# Changing an antibody Fv against a bacterial cupin domain-containing protein

Target sequence: MTGDRFDRVNINDAVRSPTCAHGGFGTIEFARLLDHDDVDGECNFVDLAVVPPGASIGRHRHGPDEEEYYLVLDGSGTMRRDGVEFRVRAGDLIRNAPRGEHALDNDGDTPIRLFVFEVRVTPAAAAQ

Starting heavy (HC) and light (LC) chains, each numbered sequentially: VH: QVQLVQSGAEVKKPGSSVKVSCEASGVKLKYLIISWVRQAPGQGLEWMGGINFHYGSANYAQKFQGRVTITADGLTSTVYMELSRLRSEDTAVYFCARMPSPLRGLPKRRSIWGQGTMVTVSA VL: DIQMTQSPSSLSASVGDRVTITCRASQSISDYLNWYQQKPGKAPSLLIFSASILQSGVPSRFSGSGSGTDFTLTISSLQPEDFATYYCQQSNKLPYTFGQGTKVEIK

Computed backbone of the complex, before any changes:
Amino acid sequence: MTGDRFDRVNINDAVRSPTCAHGGFGTIEFARLLDHDDVDGECNFVDLAVVPPGASIGRHRHGPDEEEYYLVLDGSGTMRRDGVEFRVRAGDLIRNAPRGEHALDNDGDTPIRLFVFEVRVTPAAAAQ
Amino acid sequence: QVQLVQSGAEVKKPGSSVKVSCEASGVKLKYLIISWVRQAPGQGLEWMGGINFHYGSANYAQKFQGRVTITADGLTSTVYMELSRLRSEDTAVYFCARMPSPLRGLPKRRSIWGQGTMVTVSA
Amino acid sequence: DIQMTQSPSSLSASVGDRVTITCRASQSISDYLNWYQQKPGKAPSLLIFSASILQSGVPSRFSGSGSGTDFTLTISSLQPEDFATYYCQQSNKLPYTFGQGTKVEIK
Repeated sequence: MTGDRFDRVNINDAVRSPTCAHGGFGTIEFARLLDHDDVDGECNFVDLAVVPPGASIGRHRHGPDEEEYYLVLDGSGTMRRDGVEFRVRAGDLIRNAPRGEHALDNDGDTPIRLFVFEVRVTPAAAAQ
Repeated sequence: QVQLVQSGAEVKKPGSSVKVSCEASGVKLKYLIISWVRQAPGQGLEWMGGINFHYGSANYAQKFQGRVTITADGLTSTVYMELSRLRSEDTAVYFCARMPSPLRGLPKRRSIWGQGTMVTVSA
Repeated sequence: DIQMTQSPSSLSASVGDRVTITCRASQSISDYLNWYQQKPGKAPSLLIFSASILQSGVPSRFSGSGSGTDFTLTISSLQPEDFATYYCQQSNKLPYTFGQGTKVEIK
């Protein structure tokens, strides 16, 4: 870590691609900021996702070693997680646990901007 | 070290399909974005498409839309590229690659390429 | 699609020569421009990313410059291992596109 040069990046400059996320409505604009090959640690990826009004990140389930975080940078919407529905807004940090299921709908009239990262969790062997 | 190892050369007839595999070692492919790039003999490089396994979606260059399908199998850490309705001009070496992130300022920038798969389309 | 045009298509040079290859994009790509080297029978190898930043392990005789639409790869003193084909590639917008290549041959 200390031996590597760290550059500052502005995620708003990232080139985004249209993506149909997990079979949701419409398309989101997505940028993979870092993939697994870009990092030394146990981070699977770091993304910027922009969910336009009426679009969604579709319902999907994580594996047992996948722990994902959403940081809402801007906008608001409705999150559905493991059968529970709740509102999200700018500043919310949301943990999507291993084996969990979730979806995010933009039922508002402004884009939701998300910073997303997923970390690798040591498998349940530590619980054995 | 991350390595991408592709399936062997293929000879195909016009009108048929080919499915080339690309297996990752040293990393789970589901955490990478993998592109397919081809190169006809004596010609330049041509990006065909790429897959984001996490979101379950692929993007294709319009030239190949409707003929190419890129899929992945997380259990075997393998990406597949299938090209249908083959023509003689599809004769090329096909590469799978992790291309560097476009975002400026990242501390690490690498590209990782498979060894290439020659596909020959002839009668 | 963003078209990438390289010049020249080929060149002949001697060891020790200064070599300059240009690449022009059909629209602004900021500095989202990569340079690759490819030797016969091999996959491309990344030399330069973000127009001007050398990939780790690339000799300092390689340099890149430019932004917007006009870009240059320079080899300050050509070495025997530098005889290859060079490609520029934009990563500003999908589909990613490559220049047609520049073959650098021994004179």

All structures and binding effects described here were computed, not measured.

## HC Gly56→Asp and Ser57→Ile

This pair of CDR-H2 changes was predicted to be strongly deleterious. HC Gly56 had made no stable contact, and HC Ser57 only grazed target Thr19 and Cys20. The candidate could not be placed reliably on the target, leaving no contacts to explain the result.

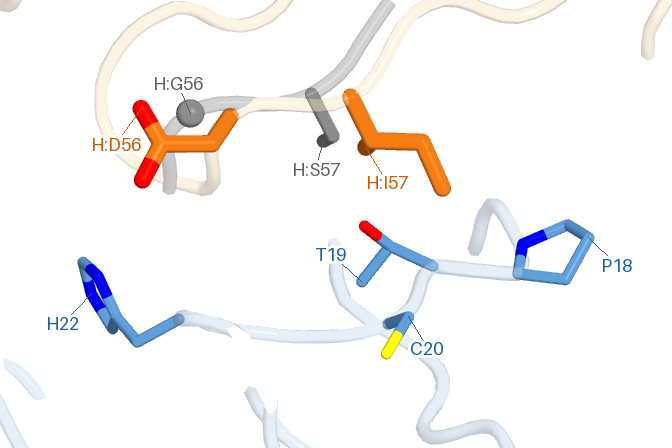
HC Gly56→Asp and Ser57→Ile near target Thr19, Cys20 and His22, with old side chains gray, new ones orange and target residues blue. In every panel, a dashed line is a polar contact in that particular model; a bond that most other predictions lack is treated as absent in the text.

## HC Tyr31→Phe and Ile112→Val

A large deleterious effect was predicted for these changes. In CDR-H1, Tyr31 had packed against target His36 and Asn44, hydrogen-bonding to the latter. Phe lost that bond and His36, but gained target Phe45 and a backbone hydrogen bond to Arg32. In CDR-H3, Val112 lost a marginal contact with target Asp37. These modest shifts did not readily explain so large a penalty.

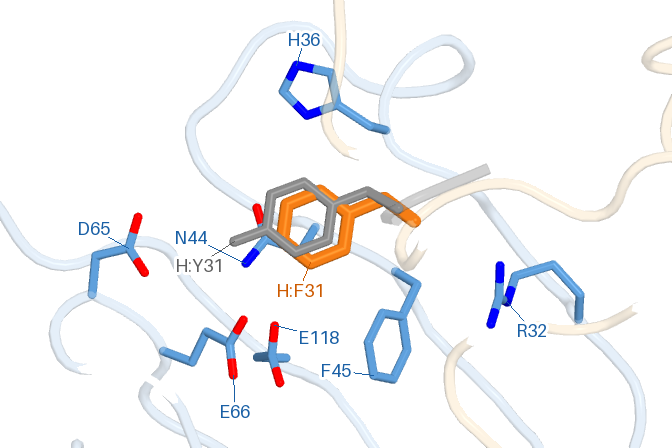
HC Tyr31→Phe with target Arg32, His36, Asn44 and Phe45.

## HC Pro107→Glu and LC Asn92→Ala

The candidate was predicted to be neutral. In CDR-H3, position 107 traded a glancing contact with target Arg5 for one with Asp7, while LC residue 92, in CDR-L3, still only brushed target Val15. Both were probably too peripheral to matter.

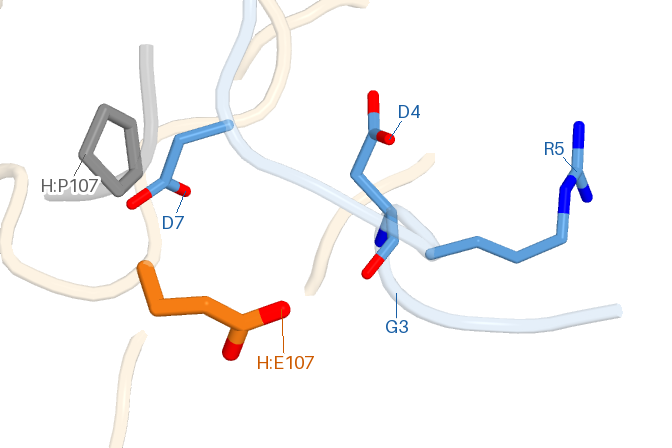
HC Pro107→Glu near target Arg5 and Asp7.

## HC Val27→Thr and Arg110→Ser

These changes were predicted to be deleterious. The more polar Thr27 largely withdrew from target His36, against which Val had packed. In CDR-H3, Ser110 replaced a salt bridge to target Asp37 with a hydrogen bond, and HC Arg98 lost its bridge to the same aspartate. Poorer charge pairing at this acidic patch was a plausible cause, as was the looser packing.

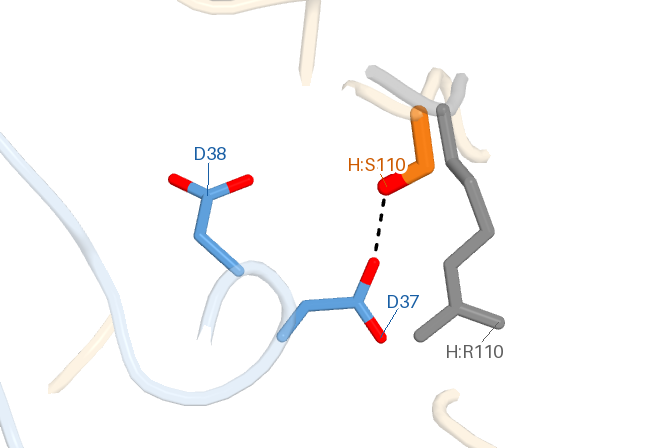
HC Arg110→Ser beside target Asp37 and Asp38.

## HC Ala58→Leu and Leu103→Gln

The prediction for this pair was beneficial, and it became the incumbent. In CDR-H3, Leu103 had packed against target Val9, Ala14 and Leu33. Gln lay against Ala14 and Val15 and hydrogen-bonded to the Val15 backbone, which a leucine side chain cannot do. HC Gly105 also gained a backbone bond to target Arg8. Neither Ala nor Leu at HC position 58 made stable contact, so the gain probably arose in CDR-H3.

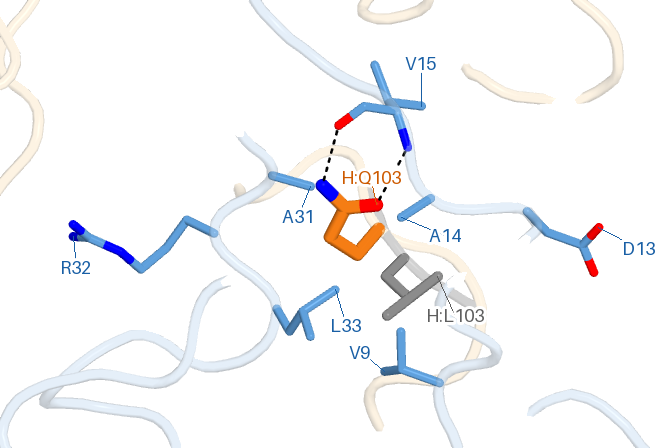
HC Leu103→Gln among target Val9, Ala14, Val15 and Leu33.

## HC Tyr31→Phe, Ile33→Thr, Gly56→Leu and Arg104→Ser

Together, these were predicted to be deleterious. Phe31 still packed against target His36 and Asn44 but lost the hydrogen bonds to Asn44 and Arg32. Nearby, the smaller Thr33 gave up isoleucine's packing against target Phe30 and Arg32. Leu56 found no partner, and Ser104, like the arginine, only skimmed target Arg8 and Val9. The CDR-H1 losses were the likeliest cause.

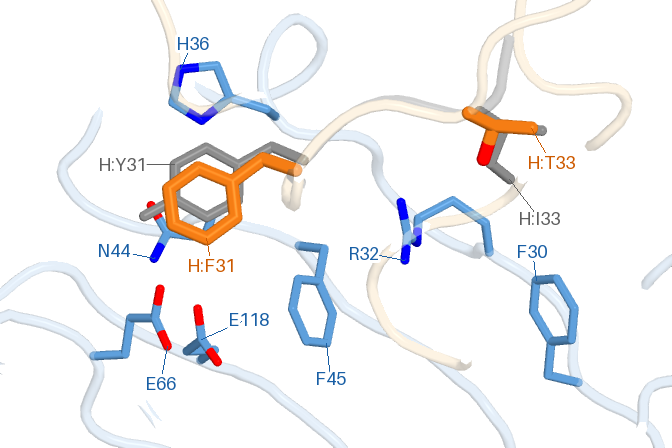
HC Tyr31→Phe and Ile33→Thr with target Phe30, Arg32, His36 and Asn44.

## HC Lys28→Arg and Gln103→Leu

This combination was predicted to be deleterious. Arg28, in CDR-H1, kept the salt bridge to target Asp65 but brought its charge near target Arg120. Leu103 recovered its earlier hydrophobic contacts at the expense of the bond to the target Val15 backbone. That supported a preference for Gln, although repulsion at position 28 could also have contributed.

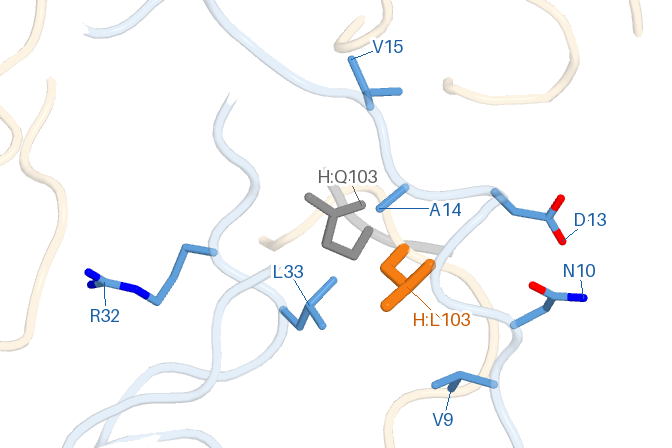
HC Gln103→Leu with target Val9, Ala14, Val15 and Leu33.

## HC Asn52→Val and Gly56→Asp

Predicted to be beneficial, these CDR-H2 changes were carried forward. Val52 packed against target Phe30 as Asn had, presumably offering the ring a better nonpolar partner. Asp56 hydrogen-bonded to target His22, whereas Gly had merely brushed Cys20. Either could have supplied the gain.

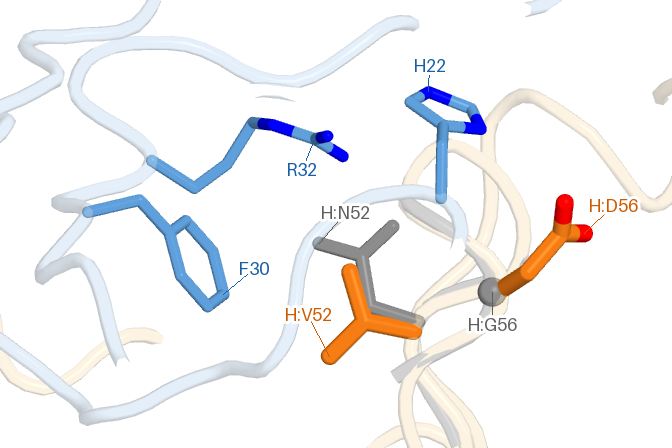
HC Asn52→Val and Gly56→Asp beside target Phe30 and His22.

## HC Phe53→Ala, Ser57→Ile, Gly105→Tyr and LC Tyr32→Met

This set was predicted to be beneficial and replaced the incumbent. HC Tyr105 gave up glycine's backbone bond to target Arg8, but its ring packed against target Phe6, Val9 and Leu33, and it hydrogen-bonded to the Leu33 backbone. HC Ile57 exchanged a hydrogen bond to target Thr19 for packing against Thr19, Cys20 and Phe30. HC position 53 remained out of contact. In CDR-L1, Met32 kept target Val15 but lost the bond to the Asp13 backbone.

Greater hydrophobic burial probably helped, though the pose also shifted. HC Asp56 and Ile57, so unfavorable in the first candidate, now sat together in the incumbent, suggesting that their effect depended on the surrounding residues.

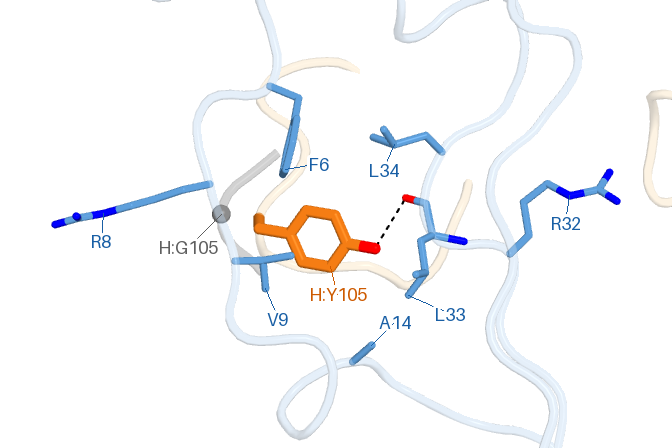
HC Gly105→Tyr against target Phe6, Val9 and Leu33.

## HC Asp56→Tyr and Ile57→Leu

A beneficial effect was predicted, making this candidate the incumbent. Tyr56 retained the packing and backbone-to-backbone bond that Asp now made with target His22, so a carboxylate was evidently unnecessary. Leu57 kept target Thr19 and Phe30 and traded Cys20 for Ala21 and Ile28. Its different branching may have fitted this largely nonpolar surface better, though the tyrosine ring may also have helped.

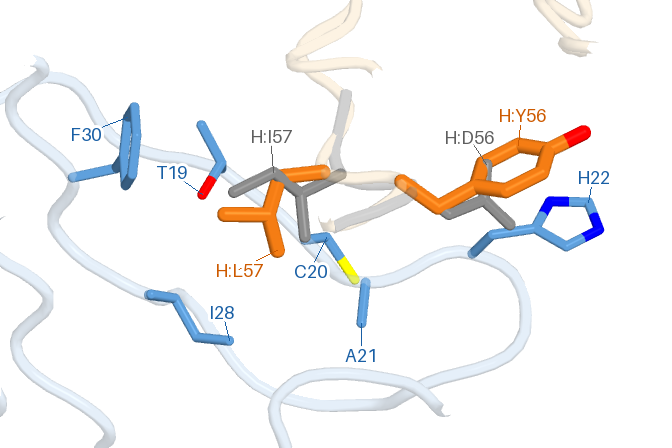
HC Asp56→Tyr and Ile57→Leu with target Thr19, Ala21, His22, Ile28 and Phe30.

## HC Tyr31→Ile and Asn59→Phe

These changes were predicted to be neutral, and the incumbent stayed. Ile31 lost the hydrogen bonds to target Asn44 and Glu66 but kept the backbone bond to Arg32 and packed against His36, Asn44 and Phe45. In CDR-H2, Phe59 swapped a bond to the target Pro18 backbone for packing against Ser17 and Thr19. New packing may have offset the lost polar contacts.

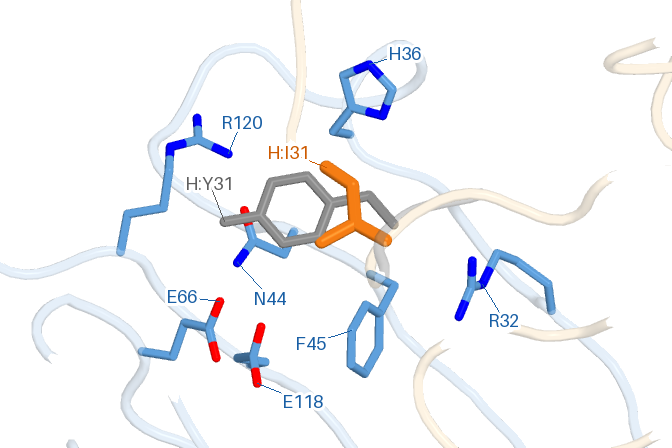
HC Tyr31→Ile with target Arg32, His36, Asn44, Phe45 and Glu66.

## HC Lys28→Glu, Leu32→Ile, His54→Tyr and Leu57→His

This candidate was predicted to be highly deleterious. Glu28 reversed a charge and lost the salt bridges to target Asp65 and Glu66, while the more polar His57 lost target Phe30. Ile32 remained marginal. Tyr54 kept histidine's contacts with target Phe45 and Glu68 and added hydrogen bonds to His62 and Glu118. Those additions may have been outweighed by the losses, or the larger ring may itself have fitted poorly.

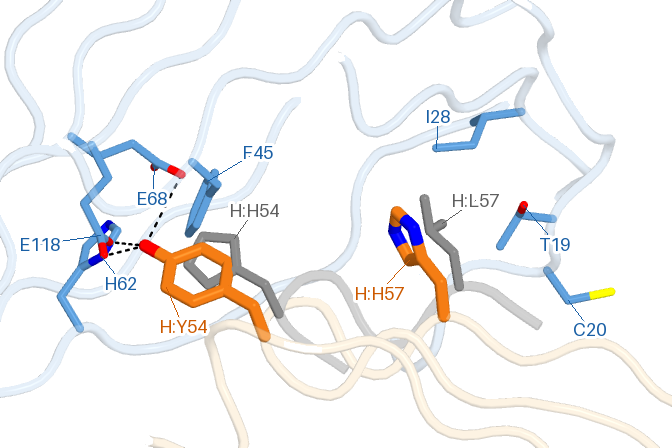
HC His54→Tyr and Leu57→His with target Thr19, Ile28, Phe45, His62, Glu68 and Glu118.

## HC Tyr31→Lys and LC Leu94→Phe

The predicted effect was neutral. HC Lys31 kept the backbone bond to target Arg32 and packing against Asn44, but lost Phe45 and tyrosine's side-chain hydrogen bonds. In CDR-L3, Phe94 extended leucine's contact with target Ser17 to Thr19 and added a backbone bond to Ser17. With both Ile and Lys tolerated at HC position 31, a missing hydroxyl alone seemed unlikely to explain the earlier Phe candidates.

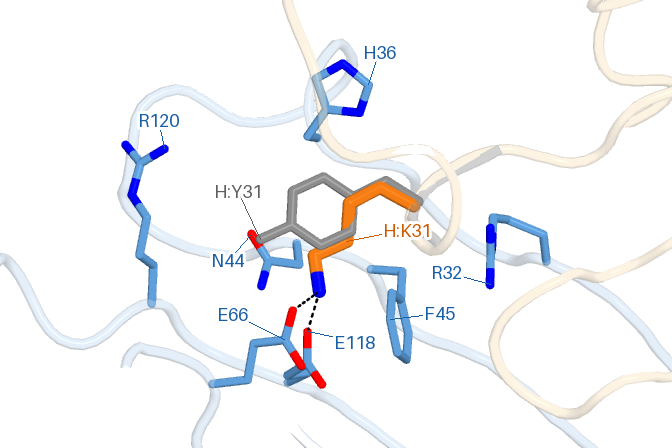
HC Tyr31→Lys near target Arg32, Asn44, Phe45 and Glu66.

## HC Leu57→Ser and Leu58→Ala

Restoring these starting residues was predicted to be strongly deleterious. Ser57 hydrogen-bonded to target Thr19 and the Cys20 backbone but abandoned Ala21, Ile28 and Phe30. Leu58, initially out of contact, had come to pack against target His22 and bond backbone-to-backbone with Cys20, and Ala did neither. The new hydrogen bonds apparently could not make up for these losses.

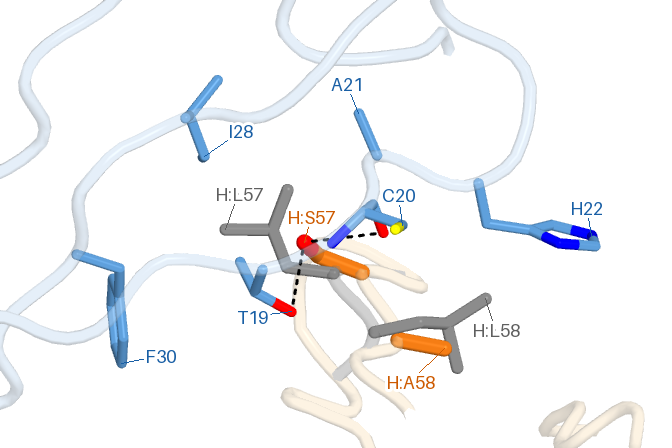
HC Leu57→Ser and Leu58→Ala with target Thr19, Cys20, Ala21, His22, Ile28 and Phe30.

## The overall best design

The best candidate came from HC Asp56→Tyr and Ile57→Leu. It differed from the start by HC Val52, Ala53, Tyr56, Leu57, Leu58, Gln103 and Tyr105 and LC Met32, and was predicted to bind far better, with a confidently modelled interface.

Its sequence: VH: QVQLVQSGAEVKKPGSSVKVSCEASGVKLKYLIISWVRQAPGQGLEWMGGIVAHYYLLNYAQKFQGRVTITADGLTSTVYMELSRLRSEDTAVYFCARMPSPQRYLPKRRSIWGQGTMVTVSA VL: DIQMTQSPSSLSASVGDRVTITCRASQSISDMLNWYQQKPGKAPSLLIFSASILQSGVPSRFSGSGSGTDFTLTISSLQPEDFATYYCQQSNKLPYTFGQGTKVEIK

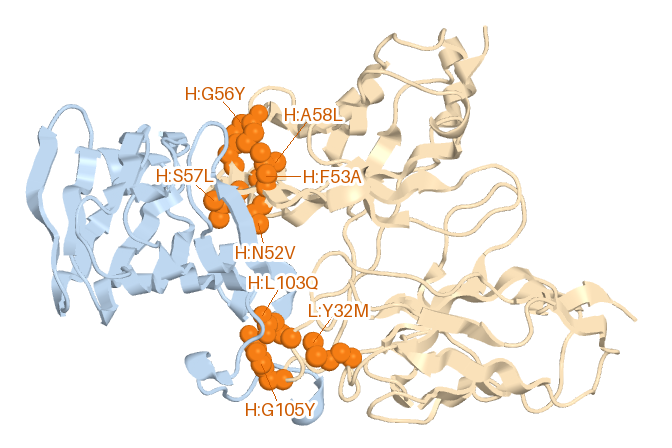
The whole final complex, with the target pale blue, the binder pale orange and side chains that differ from the start as orange spheres.

## What this target wants from a binder

Changes always came in groups, so individual preferences remain inferences. The predictions favored hydrophobic CDR-H2 side chains over target Thr19, Ala21, His22, Ile28 and Phe30, notably HC Val52, Leu57 and Leu58, with Tyr56 alongside. Between them and CDR-H1, HC His54 and Tyr55 hydrogen-bonded to target Glu68 and Asp47, respectively. In CDR-H3, the predictions favored side chains that both packed and bonded to the target's backbone: Gln103 at Val15 and Tyr105 at Leu33.

The target's acidic patches were best met by positive charge, with HC Lys28 and Lys30 facing Asp65, Glu66 and Glu118, and HC Arg98 and Arg110 facing Asp35 and Asp37. HC position 31 was more permissive, although both Phe candidates fared poorly. The predictions argued against removing or reversing those charges, shrinking HC Ile33, or trading the leucine packing in CDR-H2 for smaller or polar side chains, even ones that added hydrogen bonds.